Antibody variants against a CYTH domain-containing protein

The starting design is an antibody Fv, a heavy-chain variable domain paired with a light-chain one, and it has no reliably predicted way of sitting on its target. That target is a CYTH domain-containing protein from unclassified Acidobacteriota, possibly just one domain of it.

Target: MTTSLRAVISAEICAKLKALGYARSNRIRLYGEEYEVVSDPFGKDDGVAVEVTTAKERTPRTLKLPKMILRMVSQSRKAA

Starting design: VH: QVQLVQSGGGLVQPGGSLRVSCAASGFIDNHQPMDWVRQAPGKGFEWVGRSLLVPNKYTTEYAASVRGRFTISRHTSEDLLYLELNTVKTEDTAVYFCARQAAESPENDGDGDQFDIWGQGTMVTVSS VL: DIQMTQSPSSVSASVGDRVIITCRASQGISKDLAWYQQKPGRAPRLLIYDASNLQSGVPSRFSGRGSGTEFTLTINSLQPEDFATYYCQQTGLIGWTFGGGTKVEIK

Backbone model:
Amino acid sequence: MTTSLRAVISAEICAKLKALGYARSNRIRLYGEEYEVVSDPFGKDDGVAVEVTTAKERTPRTLKLPKMILRMVSQSRKAA
Amino acid sequence: QVQLVQSGGGLVQPGGSLRVSCAASGFIDNHQPMDWVRQAPGKGFEWVGRSLLVPNKYTTEYAASVRGRFTISRHTSEDLLYLELNTVKTEDTAVYFCARQAAESPENDGDGDQFDIWGQGTMVTVSS
Amino acid sequence: DIQMTQSPSSVSASVGDRVIITCRASQGISKDLAWYQQKPGRAPRLLIYDASNLQSGVPSRFSGRGSGTEFTLTINSLQPEDFATYYCQQTGLIGWTFGGGTKVEIK
């Protein structure tokens, strides 16, 4: 991972997020928009995030993942 | 402005099977659950099950009353949701609604479990 | 399972009246409660989420209150279009159970 301001998440959580498709080169649909994932998942503000690009914006930016996804991979009490 | 359009349903004998369908007219986010909720005639609502679309698959969850008899499926590249009712009983008679749970947004990360969009409903009648 | 109990089961009221509907949870659910309006032959419409937040497009005469186990939906100045059945729903725990409904009839 980077020496940047990103928080590290456990290898288990990271692997589970990548298995759902939050992995480099995958396309994801969030917030009414389609993104290309360009980083591994990492910790951000009590949640998880990935870096993404879009067709219109090639400069990577941080995209916070929904809390539902973190609950799902952390075996939260809400249904998966 | 997503709309949910349902089809299928009708009359089925106890022990039989049928499928109801739900098509979204717009873009559904990967993390946004889609659910089936039913309402027996003159009664309130009962949650039936949900599916959660993630980038490369979907997951499902079922109410105990239907687990093992009903199957929810989704087409991962299209915004289609199916409910297959198998081994039906007379108590399965209801209007079946598909519903979308509200999406989280980058600015608002705390809501998500209320149903903000509902299909028009599909009547399933289980009768001898 | 969390049981949701609504009261009253029905109410007759005149246009302009204030109507209060109560929903009780069998255990604490914080503010994880939604209210829906359903007219005959129609799908439900979300009115209130997180106990007190008004859904976009819903008239301000509707308001919600409560936390924990006790919640209310208030309709101020009842209008003819408010004839409907109202349901609460717990939104915090798997099962997402609903109240039994309150039918509001206009005299």
């Amino acid at each position: 991972m980077t020496t940047s301001l990103r928080a590290v998440i456990s290898a288990e959580i990271c692997a589970k997020l990548k298995a759902l498709g939050y992995a480099r080169s995958n396309r994801i649909r969030l917030y009414g928009e389609e993104y290309e994932v360009v980083s591994d998942p990492f910790g951000k503000d009590d949640g998880v995030a990935v870096e993404v690009t879009t067709a219109k914006e090639r400069t990577p930016r941080t995209l916070k993942l929904p809390k539902m996804i973190l609950r799902m991979v952390s075996q939260s009490r809400k249904a998966a | 402005q997503v709309q949910l359009v349902q089809s299928g349903g009708g009359l089925v004998q106890p022990g039989g099977s049928l499928r109801v369908s739900c098509a979204a007219s717009g873009f559904i986010d990967n993390h946004q659950p889609m659910d089936w909720v039913r309402q027996a005639p003159g009664k309130g609502f009962e949650w039936v099950g949900r599916s959660l679309l993630v980038p490369n698959k979907y997951t499902t969850e079922y109410a105990a009353s239907v687990r093992g008899r009903f199957t929810i499926s989704r087409h991962t590249s299209e915004d289609l949701l199916y409910l297959e009712l198998n081994t039906v009983k007379t108590e399965d008679t209801a209007v079946y609604f598909c519903a979308r749970q509200a999406a989280e947004s980058p600015e608002n990360d705390g809501d998500g479990d209320q149903f903000d969009i509902w299909g028009q409903g599909t009547m399933v009648t289980v009768s001898s | 399972d969390i049981q949701m109990t609504q009261s009253p089961s029905s109410v007759s009221a005149s246009v302009g009246d204030r109507v209060i509907i109560t929903c009780r949870a069998s255990q604490g659910i914080s503010k994880d409660l939604a209210w829906y309006q359903q007219k005959p032959g129609r799908a439900p419409r979300l009115l209130i989420y997180d106990a007190s937040n008004l859904q976009s497009g819903v008239p301000s005469r509707f308001s919600g209150r409560g936390s924990g186990t006790e919640f209310t939906l208030t309709i101020n100045s009842l209008q003819p279009e408010d004839f409907a059945t109202y349901y609460c729903q717990q939104t915090g725990l798997i099962g997402w159970t609903f109240g039994g409904g309150t039918k509001v009839e206009i005299k």

All structures and binding changes here come from a computer model's assessment of predicted interfaces, and none is measured. Residues are numbered sequentially along each chain, and the antibody's binding loops are called CDRs. Each variant is made from, and compared with, the current lead, which at first is the starting design.

1. In which direction does isoleucine in place of heavy-chain Asn56, in CDR-H2, push binding? Prediction: Nowhere; it stays about where it is. A polar amide becomes a branched hydrocarbon, but neither version settles on the target, so there are no contacts to compare. The starting design remains the lead.

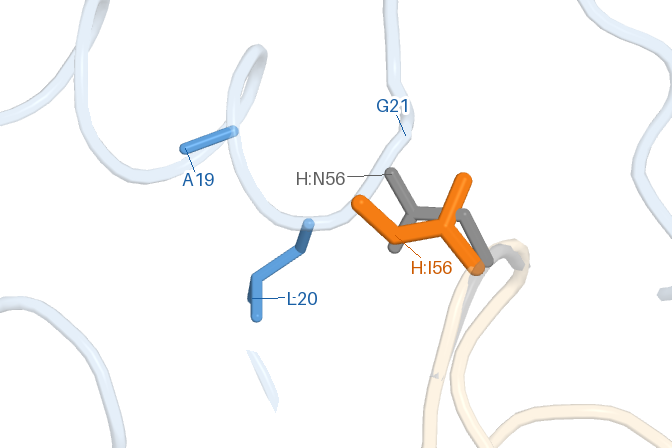
Isoleucine in place of heavy-chain Asn56 near target Ala19, Leu20 and Gly21, with the old side chain gray, the new one orange and target residues blue. These views use one predicted model apiece and draw its polar contacts as dashes; the text counts only contacts that most of the models share.

2. With glutamate in place of heavy-chain Pro106 in CDR-H3, and serine and valine in place of light-chain Leu93 and Ile94 in CDR-L3, does the antibody bind more tightly than the current lead? Prediction: Yes, more tightly. A defined pose appears. Glu106 lies against target Tyr31 and Leu63 and forms a salt bridge with Arg61, which proline could not do. Val94 rests on target Arg71, Met72 and Gln75, while Ser93 only grazes Arg71 and Gln75. Charge pairing and compact packing may both help, but no substitution can be credited alone. All three carry forward in the new lead.

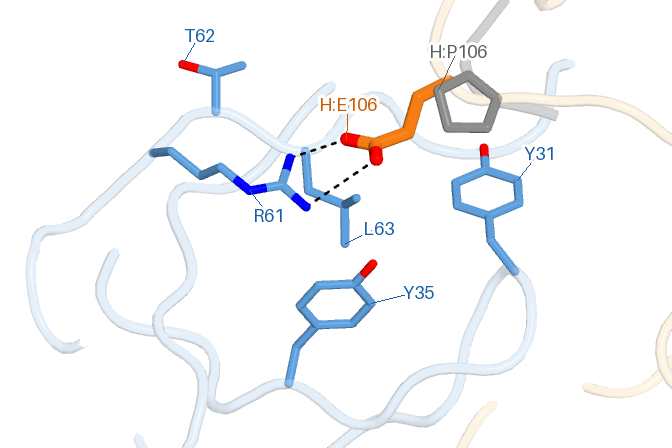
Glutamate in place of heavy-chain Pro106, with target Tyr31, Arg61 and Leu63.

3. What is the expected outcome of isoleucine in place of heavy-chain Asn56 in this new background? Prediction: Probably diminished binding. Asn56 has no lasting contact with the target, yet with isoleucine the pose becomes uncertain. The contacts do not explain this. A substitution that makes no difference to an unsettled design can still cost something once there is a pose to lose.

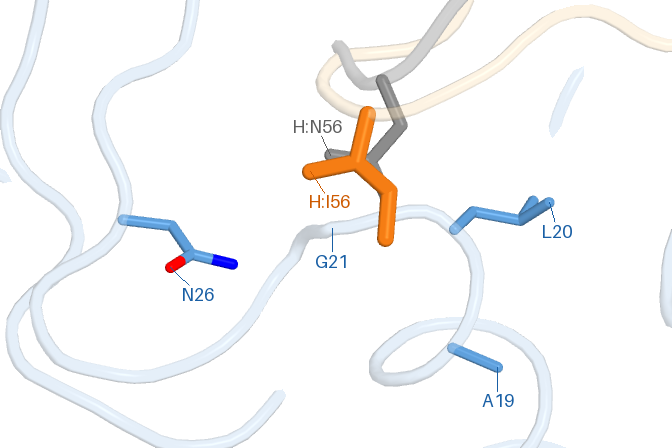
Isoleucine in place of heavy-chain Asn56, with target Leu20, Gly21 and Asn26.

4. If a variant with alanine in place of light-chain Val94 were built, would it beat the current lead at binding? Prediction: Probably not; it would fall short. Valine fits against target Arg71 and Met72 on a helix and Gln75 just beyond it. With alanine, no dependable pose remains, perhaps because a lone methyl group cannot fill that space.

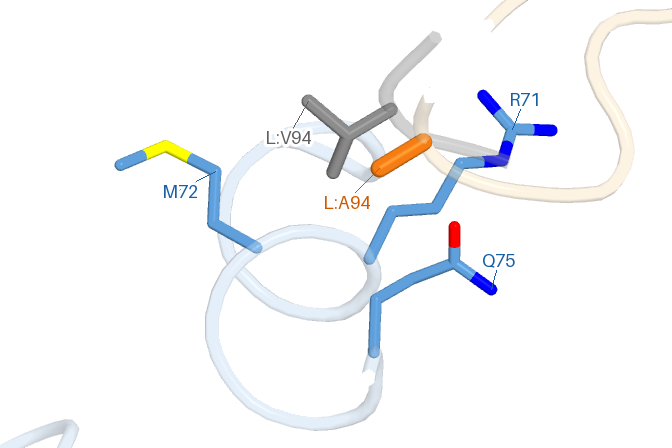
Alanine in place of light-chain Val94, laid onto the earlier pose beside target Arg71, Met72 and Gln75.

5. Which way does tyrosine in place of heavy-chain Arg50, in CDR-H2, move binding? Prediction: Downward. Arginine leans on target Met68, whereas the tyrosine variant has no clear placement. A long, flexible side chain may adapt to this methionine more easily than a rigid ring does.

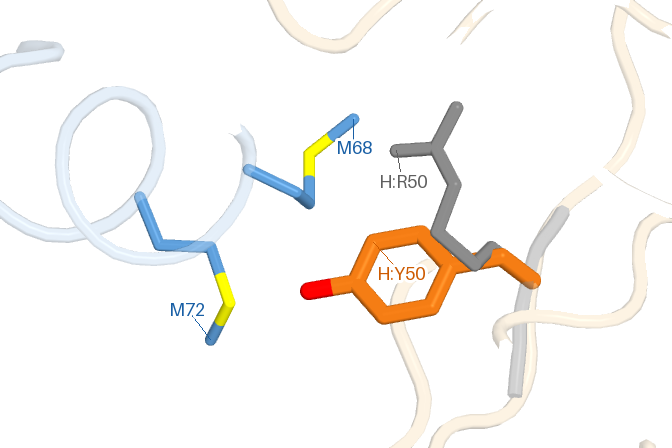
Tyrosine in place of heavy-chain Arg50, laid onto the earlier pose beside target Met68 and Met72.

6. Does glutamate in place of heavy-chain Val54, in CDR-H2, give tighter binding than the current lead? Prediction: No, much weaker binding. Valine only brushes target Leu20 and Ile69, but both are hydrophobic. Glutamate would probably have to shed water there without a positive partner to compensate, and the model can no longer place the antibody with confidence.

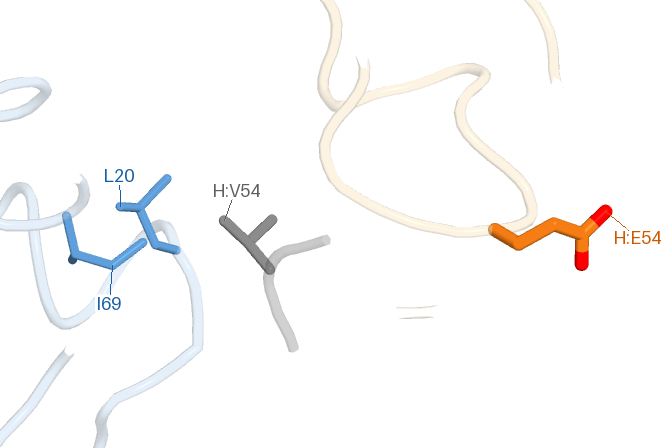
Glutamate in place of heavy-chain Val54, laid onto the earlier pose beside target Leu20 and Ile69.

7. What should we expect from phenylalanine in place of heavy-chain Asn56? Prediction: Probably diminished binding. As with isoleucine in this lead, the pose dissolves although asparagine has no stable target contact to lose. The loop may prefer a small polar residue here, but the contacts cannot confirm it.

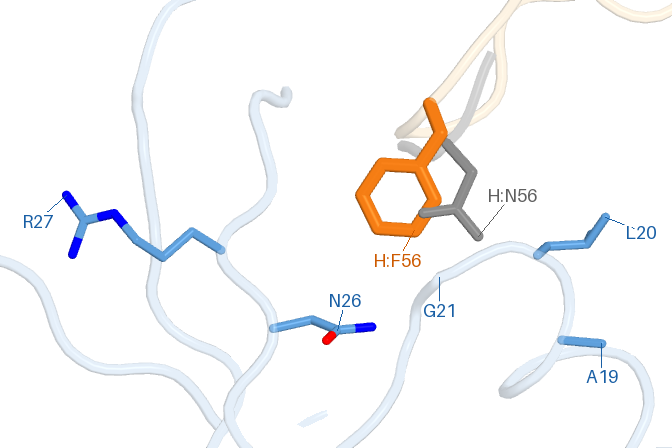
Phenylalanine in place of heavy-chain Asn56, with target Leu20, Asn26 and Arg27.

8. Would a heavy chain with leucine in place of Pro55 in CDR-H2, plus alanine in place of Gln101 and tryptophan in place of Asp109 in CDR-H3, outdo the current lead? Prediction: Probably not; it would fall short. In the lead, Pro55 nestles against target Gly21, Tyr22 and Ile28, Gln101 skims Met68, and Asp109 forms a salt bridge with Lys64. The variant has no settled pose. Added bulk or the lost charge could be responsible, and their effects cannot be separated.

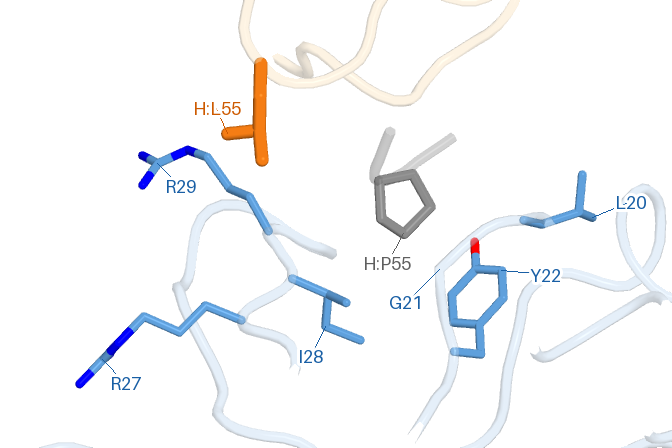
Leucine in place of heavy-chain Pro55, laid onto the earlier pose beside target Gly21, Tyr22 and Ile28.

9. Where does binding go with phenylalanine in place of heavy-chain Leu52 in CDR-H2, glutamate in place of heavy-chain Asp109, and leucine in place of light-chain Asp32 in CDR-L1? Prediction: Downward. Before the change, Leu52 touches target Met72, Asp109 pairs with Lys64, and Asp32 pairs with Lys67 and Arg71. Afterward, the placement is unreliable. Removing an acid from beside the helix's positive charges is a plausible cause, though the other substitutions may contribute.

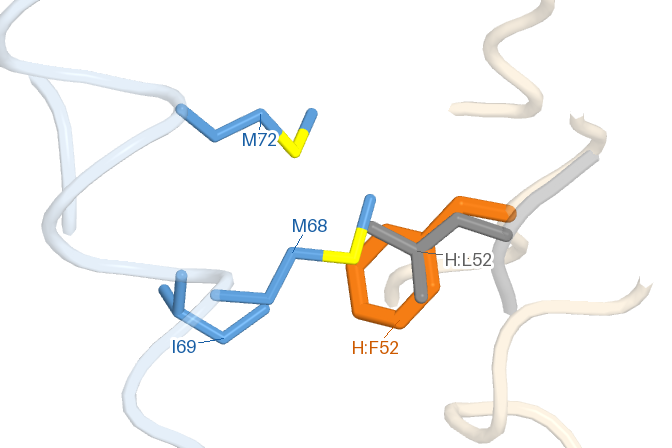
Phenylalanine in place of heavy-chain Leu52, with target Met68, Ile69 and Met72.

10. Does the variant with proline in place of heavy-chain Thr59, in CDR-H2, hold the target more tightly than the current lead? Prediction: No, less tightly. Threonine makes only glancing contact with target Met72, yet proline leaves the pose in doubt. Proline restricts the backbone and lacks an amide hydrogen, so the cost may lie in the loop's shape.

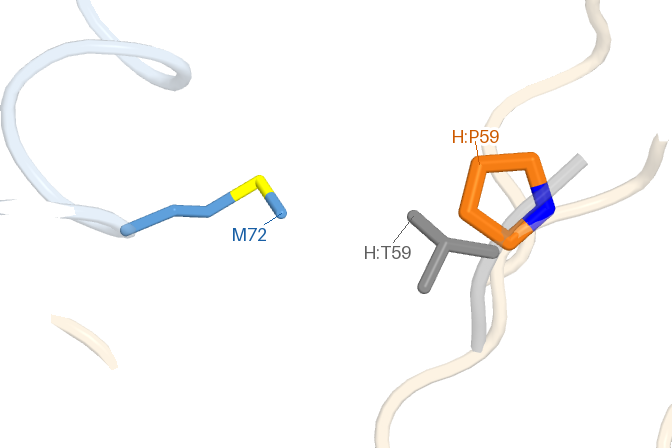
Proline in place of heavy-chain Thr59, laid onto the earlier pose beside target Met72.

11. What is the likely result of arginine in place of heavy-chain Pro55? Prediction: Probably greatly diminished binding. Proline's compact ring sits against target Gly21, Tyr22 and Ile28, while the arginine variant finds no convincing pose. There may be too little room for a long side chain, and nearby target Arg27 and Arg29 could repel its charge.

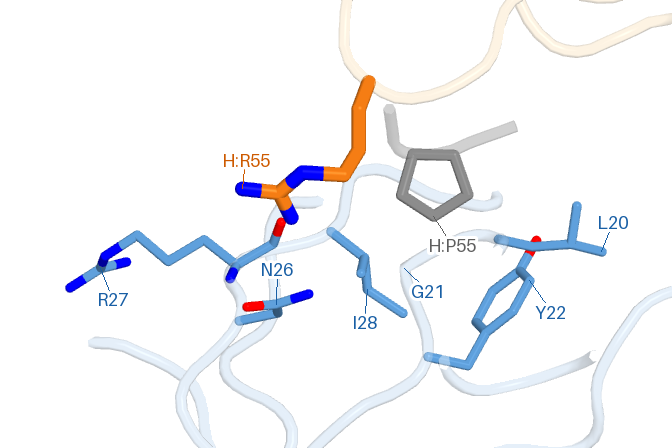
Arginine in place of heavy-chain Pro55, laid onto the earlier pose beside target Tyr22, Arg27 and Ile28.

12. Assuming phenylalanine were put in place of light-chain Trp96, in CDR-L3, would the variant beat the current lead? Prediction: Probably not; they would be about even. Tryptophan lies against target Met68, but the smaller ring keeps no steady contact, and the antibody shifts. Heavy-chain Phe27 now meets target Arg29, and heavy-chain Asp29 and Asn30 hydrogen-bond to the backbone of target Tyr31 and Arg29, respectively. Meanwhile, heavy-chain Glu104 leaves target Pro66, and light-chain Asp32 loses its salt bridges to Lys67 and Arg71. Gains and losses appear to cancel, and Trp96 stays.

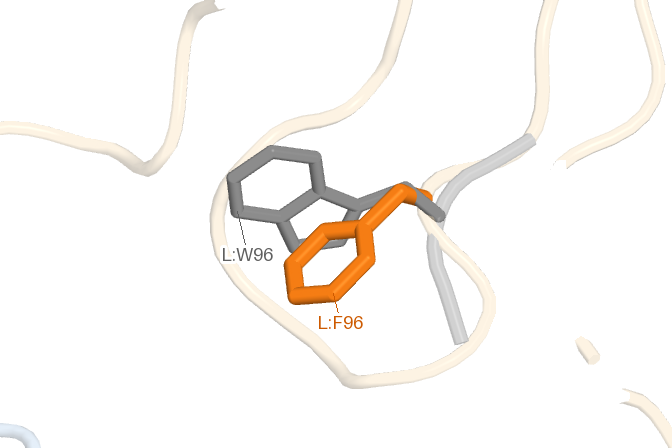
Phenylalanine in place of light-chain Trp96, with the old binder laid onto the new pose and no target residue near enough to draw.

13. In which direction does lysine in place of heavy-chain Leu52 push binding? Prediction: Downward. Leucine makes a hydrophobic contact with target Met72, and with lysine the antibody has no secure position. A charged tip probably suits this methionine-rich patch less well than leucine's compact hydrocarbon.

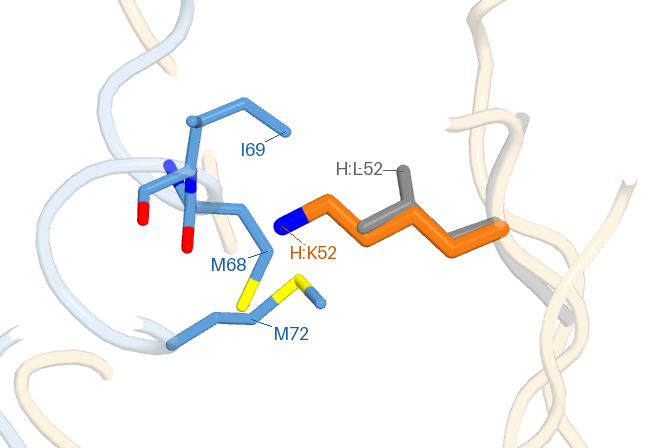
Lysine in place of heavy-chain Leu52, laid onto the earlier pose beside target Met68, Ile69 and Met72.

14. Does threonine in place of heavy-chain Ser105, in CDR-H3, make the antibody bind more tightly? Prediction: No, about as tightly. Serine's faint contact with target Tyr31 fades, while heavy-chain His31 gains a hydrogen bond to the backbone of target Arg29. Position 105 seems peripheral enough to tolerate an extra methyl group, and the lead keeps serine.

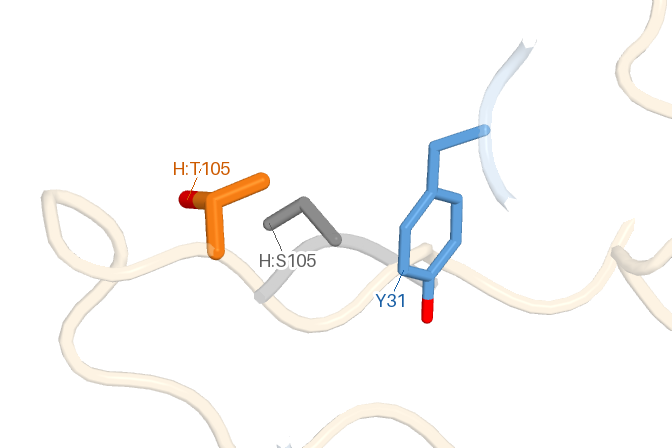
Threonine in place of heavy-chain Ser105, with target Tyr31.

15. What is the expected outcome of glycine in place of heavy-chain Pro55? Prediction: Probably greatly improved binding. Proline's packing against target Gly21, Tyr22 and Ile28 gives way to hydrogen bonds from the glycine backbone to Tyr22 and to the backbone of Arg29. In the heavy chain, Leu53 also gains contact with target Arg29, Val54 settles onto Ile69, and His31 bonds to the backbone of Gly32, although Leu52 leaves Met72. Glycine is small and flexible and has the amide hydrogen that proline lacks, which probably lets the loop approach the target's strand. This variant becomes the lead.

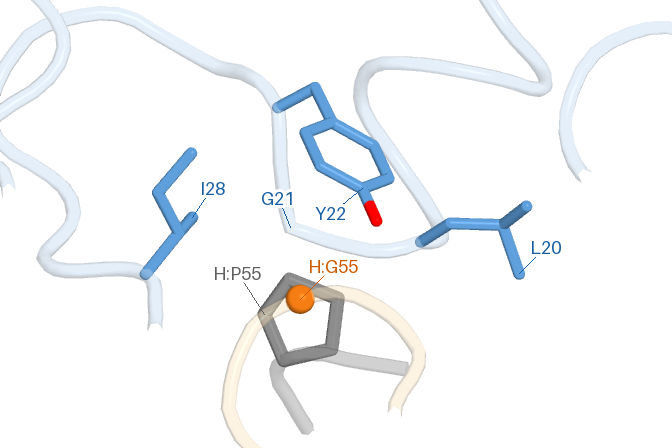
Glycine in place of heavy-chain Pro55, with target Gly21, Tyr22 and Ile28.

16. Would tryptophan in place of heavy-chain Asn30 in CDR-H1, methionine in place of heavy-chain Arg50, and tryptophan in place of light-chain Val94 together beat the current lead? Prediction: Probably not; they would fall short. Trp30 lies against target Arg29 and Gly32, where asparagine only grazed Arg29, and Met50 preserves the contact with Met68. However, Trp94 gives up valine's seat on target Met68, Arg71 and Met72, instead touching Arg77 and bonding through its backbone to Gln75. Light-chain Asp32 also loses its salt bridge to Arg71. A looser hold on the helix may explain the decline, but no single substitution is isolated.

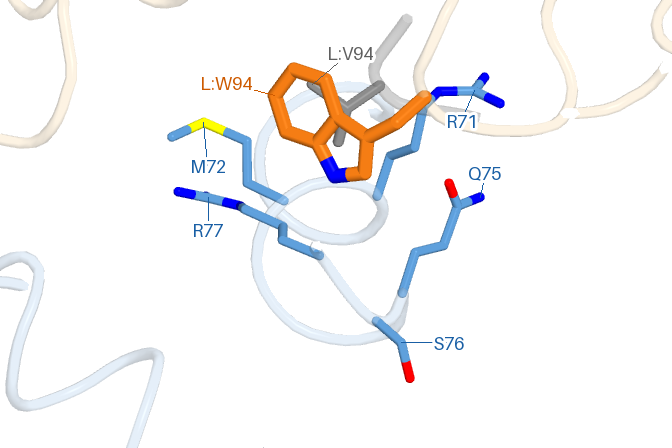
Tryptophan in place of light-chain Val94, with the old binder laid onto the new pose and target Arg71, Met72, Gln75 and Arg77 drawn.

17. Which way does phenylalanine in place of light-chain Val94 move binding? Prediction: Steeply downward. Valine's snug fit against target Met68, Arg71, Met72 and Gln75 shrinks to a brush with Arg77. Heavy-chain Pro33 gains contact with target Met68, but elsewhere in that chain His31 loses its hydrogen bond to Gly32, Glu104 its contact with Pro66, and Asp113 its salt bridge to Lys67. The ring seems too large for the site, just as alanine seems too small.

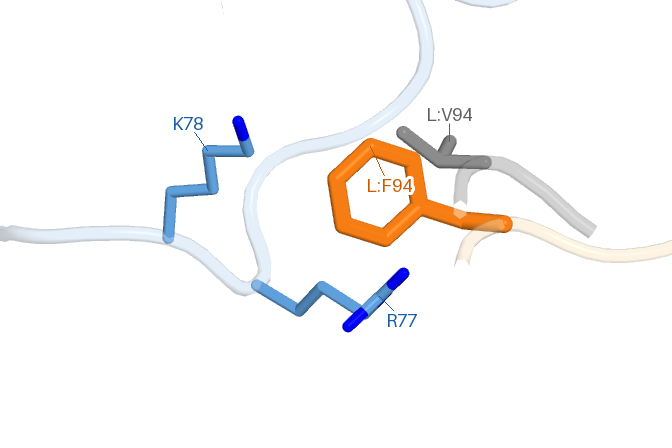
Phenylalanine in place of light-chain Val94, with the old binder laid onto the new pose and target Arg77 and Lys78 drawn.

18. Does the variant with glutamate in place of heavy-chain Asp113, in CDR-H3, bind more tightly than the current lead? Prediction: Yes, more tightly. Glutamate keeps aspartate's salt bridges to target Lys67 and Arg71, and also lies along Lys67 and hydrogen-bonds to the backbone of Met68. The extra methylene probably supplies the reach. Heavy-chain Asn30 and Gln32 take over from His31 and Glu106 against target Tyr31, Asn30 forms a backbone hydrogen bond with Gly32, and heavy-chain Arg50 leaves Met68. Glu113 is kept.

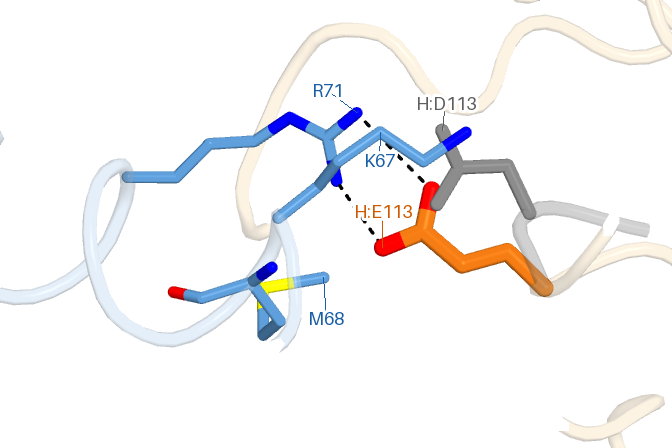
Glutamate in place of heavy-chain Asp113, with target Lys67, Met68 and Arg71.

This last variant is the best overall, with a confidently modelled interface and far stronger predicted binding than the starting design. It carries heavy-chain Gly55, Glu106 and Glu113, and light-chain Ser93 and Val94.

Final design: VH: QVQLVQSGGGLVQPGGSLRVSCAASGFIDNHQPMDWVRQAPGKGFEWVGRSLLVGNKYTTEYAASVRGRFTISRHTSEDLLYLELNTVKTEDTAVYFCARQAAESEENDGDGEQFDIWGQGTMVTVSS VL: DIQMTQSPSSVSASVGDRVIITCRASQGISKDLAWYQQKPGRAPRLLIYDASNLQSGVPSRFSGRGSGTEFTLTINSLQPEDFATYYCQQTGSVGWTFGGGTKVEIK

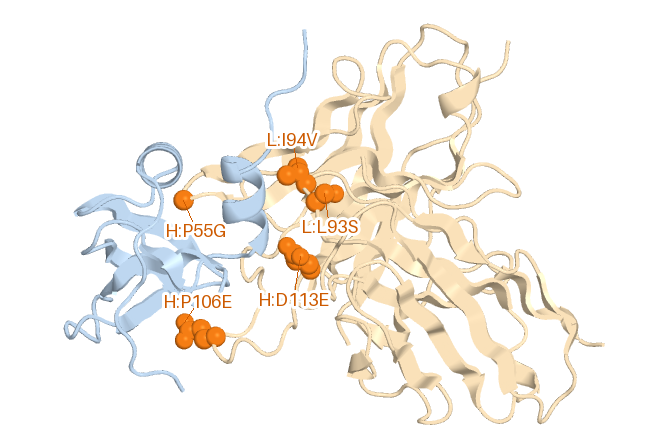
The final complex, with the target pale blue, the antibody pale orange and the side chains that differ from the start shown as orange spheres.

The predictions favor acidic side chains facing this target's positive charges. Heavy-chain Glu113 and light-chain Asp32 pair with target Lys67 and Arg71, heavy-chain Glu106 with Arg61, and Glu78 in the heavy-chain framework with Arg29. At position 113, glutamate is preferred to aspartate.

On the target's hydrophobic patch of Leu20, Met68, Ile69 and Met72, they favor moderately sized nonpolar residues: heavy-chain Leu52 and Val54, and light-chain Val94. Light-chain Trp96 also touches Met68, though phenylalanine fares about as well there. Around target Tyr22 and Arg29 through Gly32, they favor close backbone hydrogen bonding, with glycine at heavy-chain 55 and asparagine at 56, supported by CDR-H1 and heavy-chain Glu104.

In the heavy chain, the predictions argue against lysine at 52, glutamate at 54, a long side chain at 55, a bulky hydrophobic one at 56, tyrosine at 50 and proline at 59. At light-chain 94, they disfavor both shrinking the valine and exchanging it for an aromatic ring.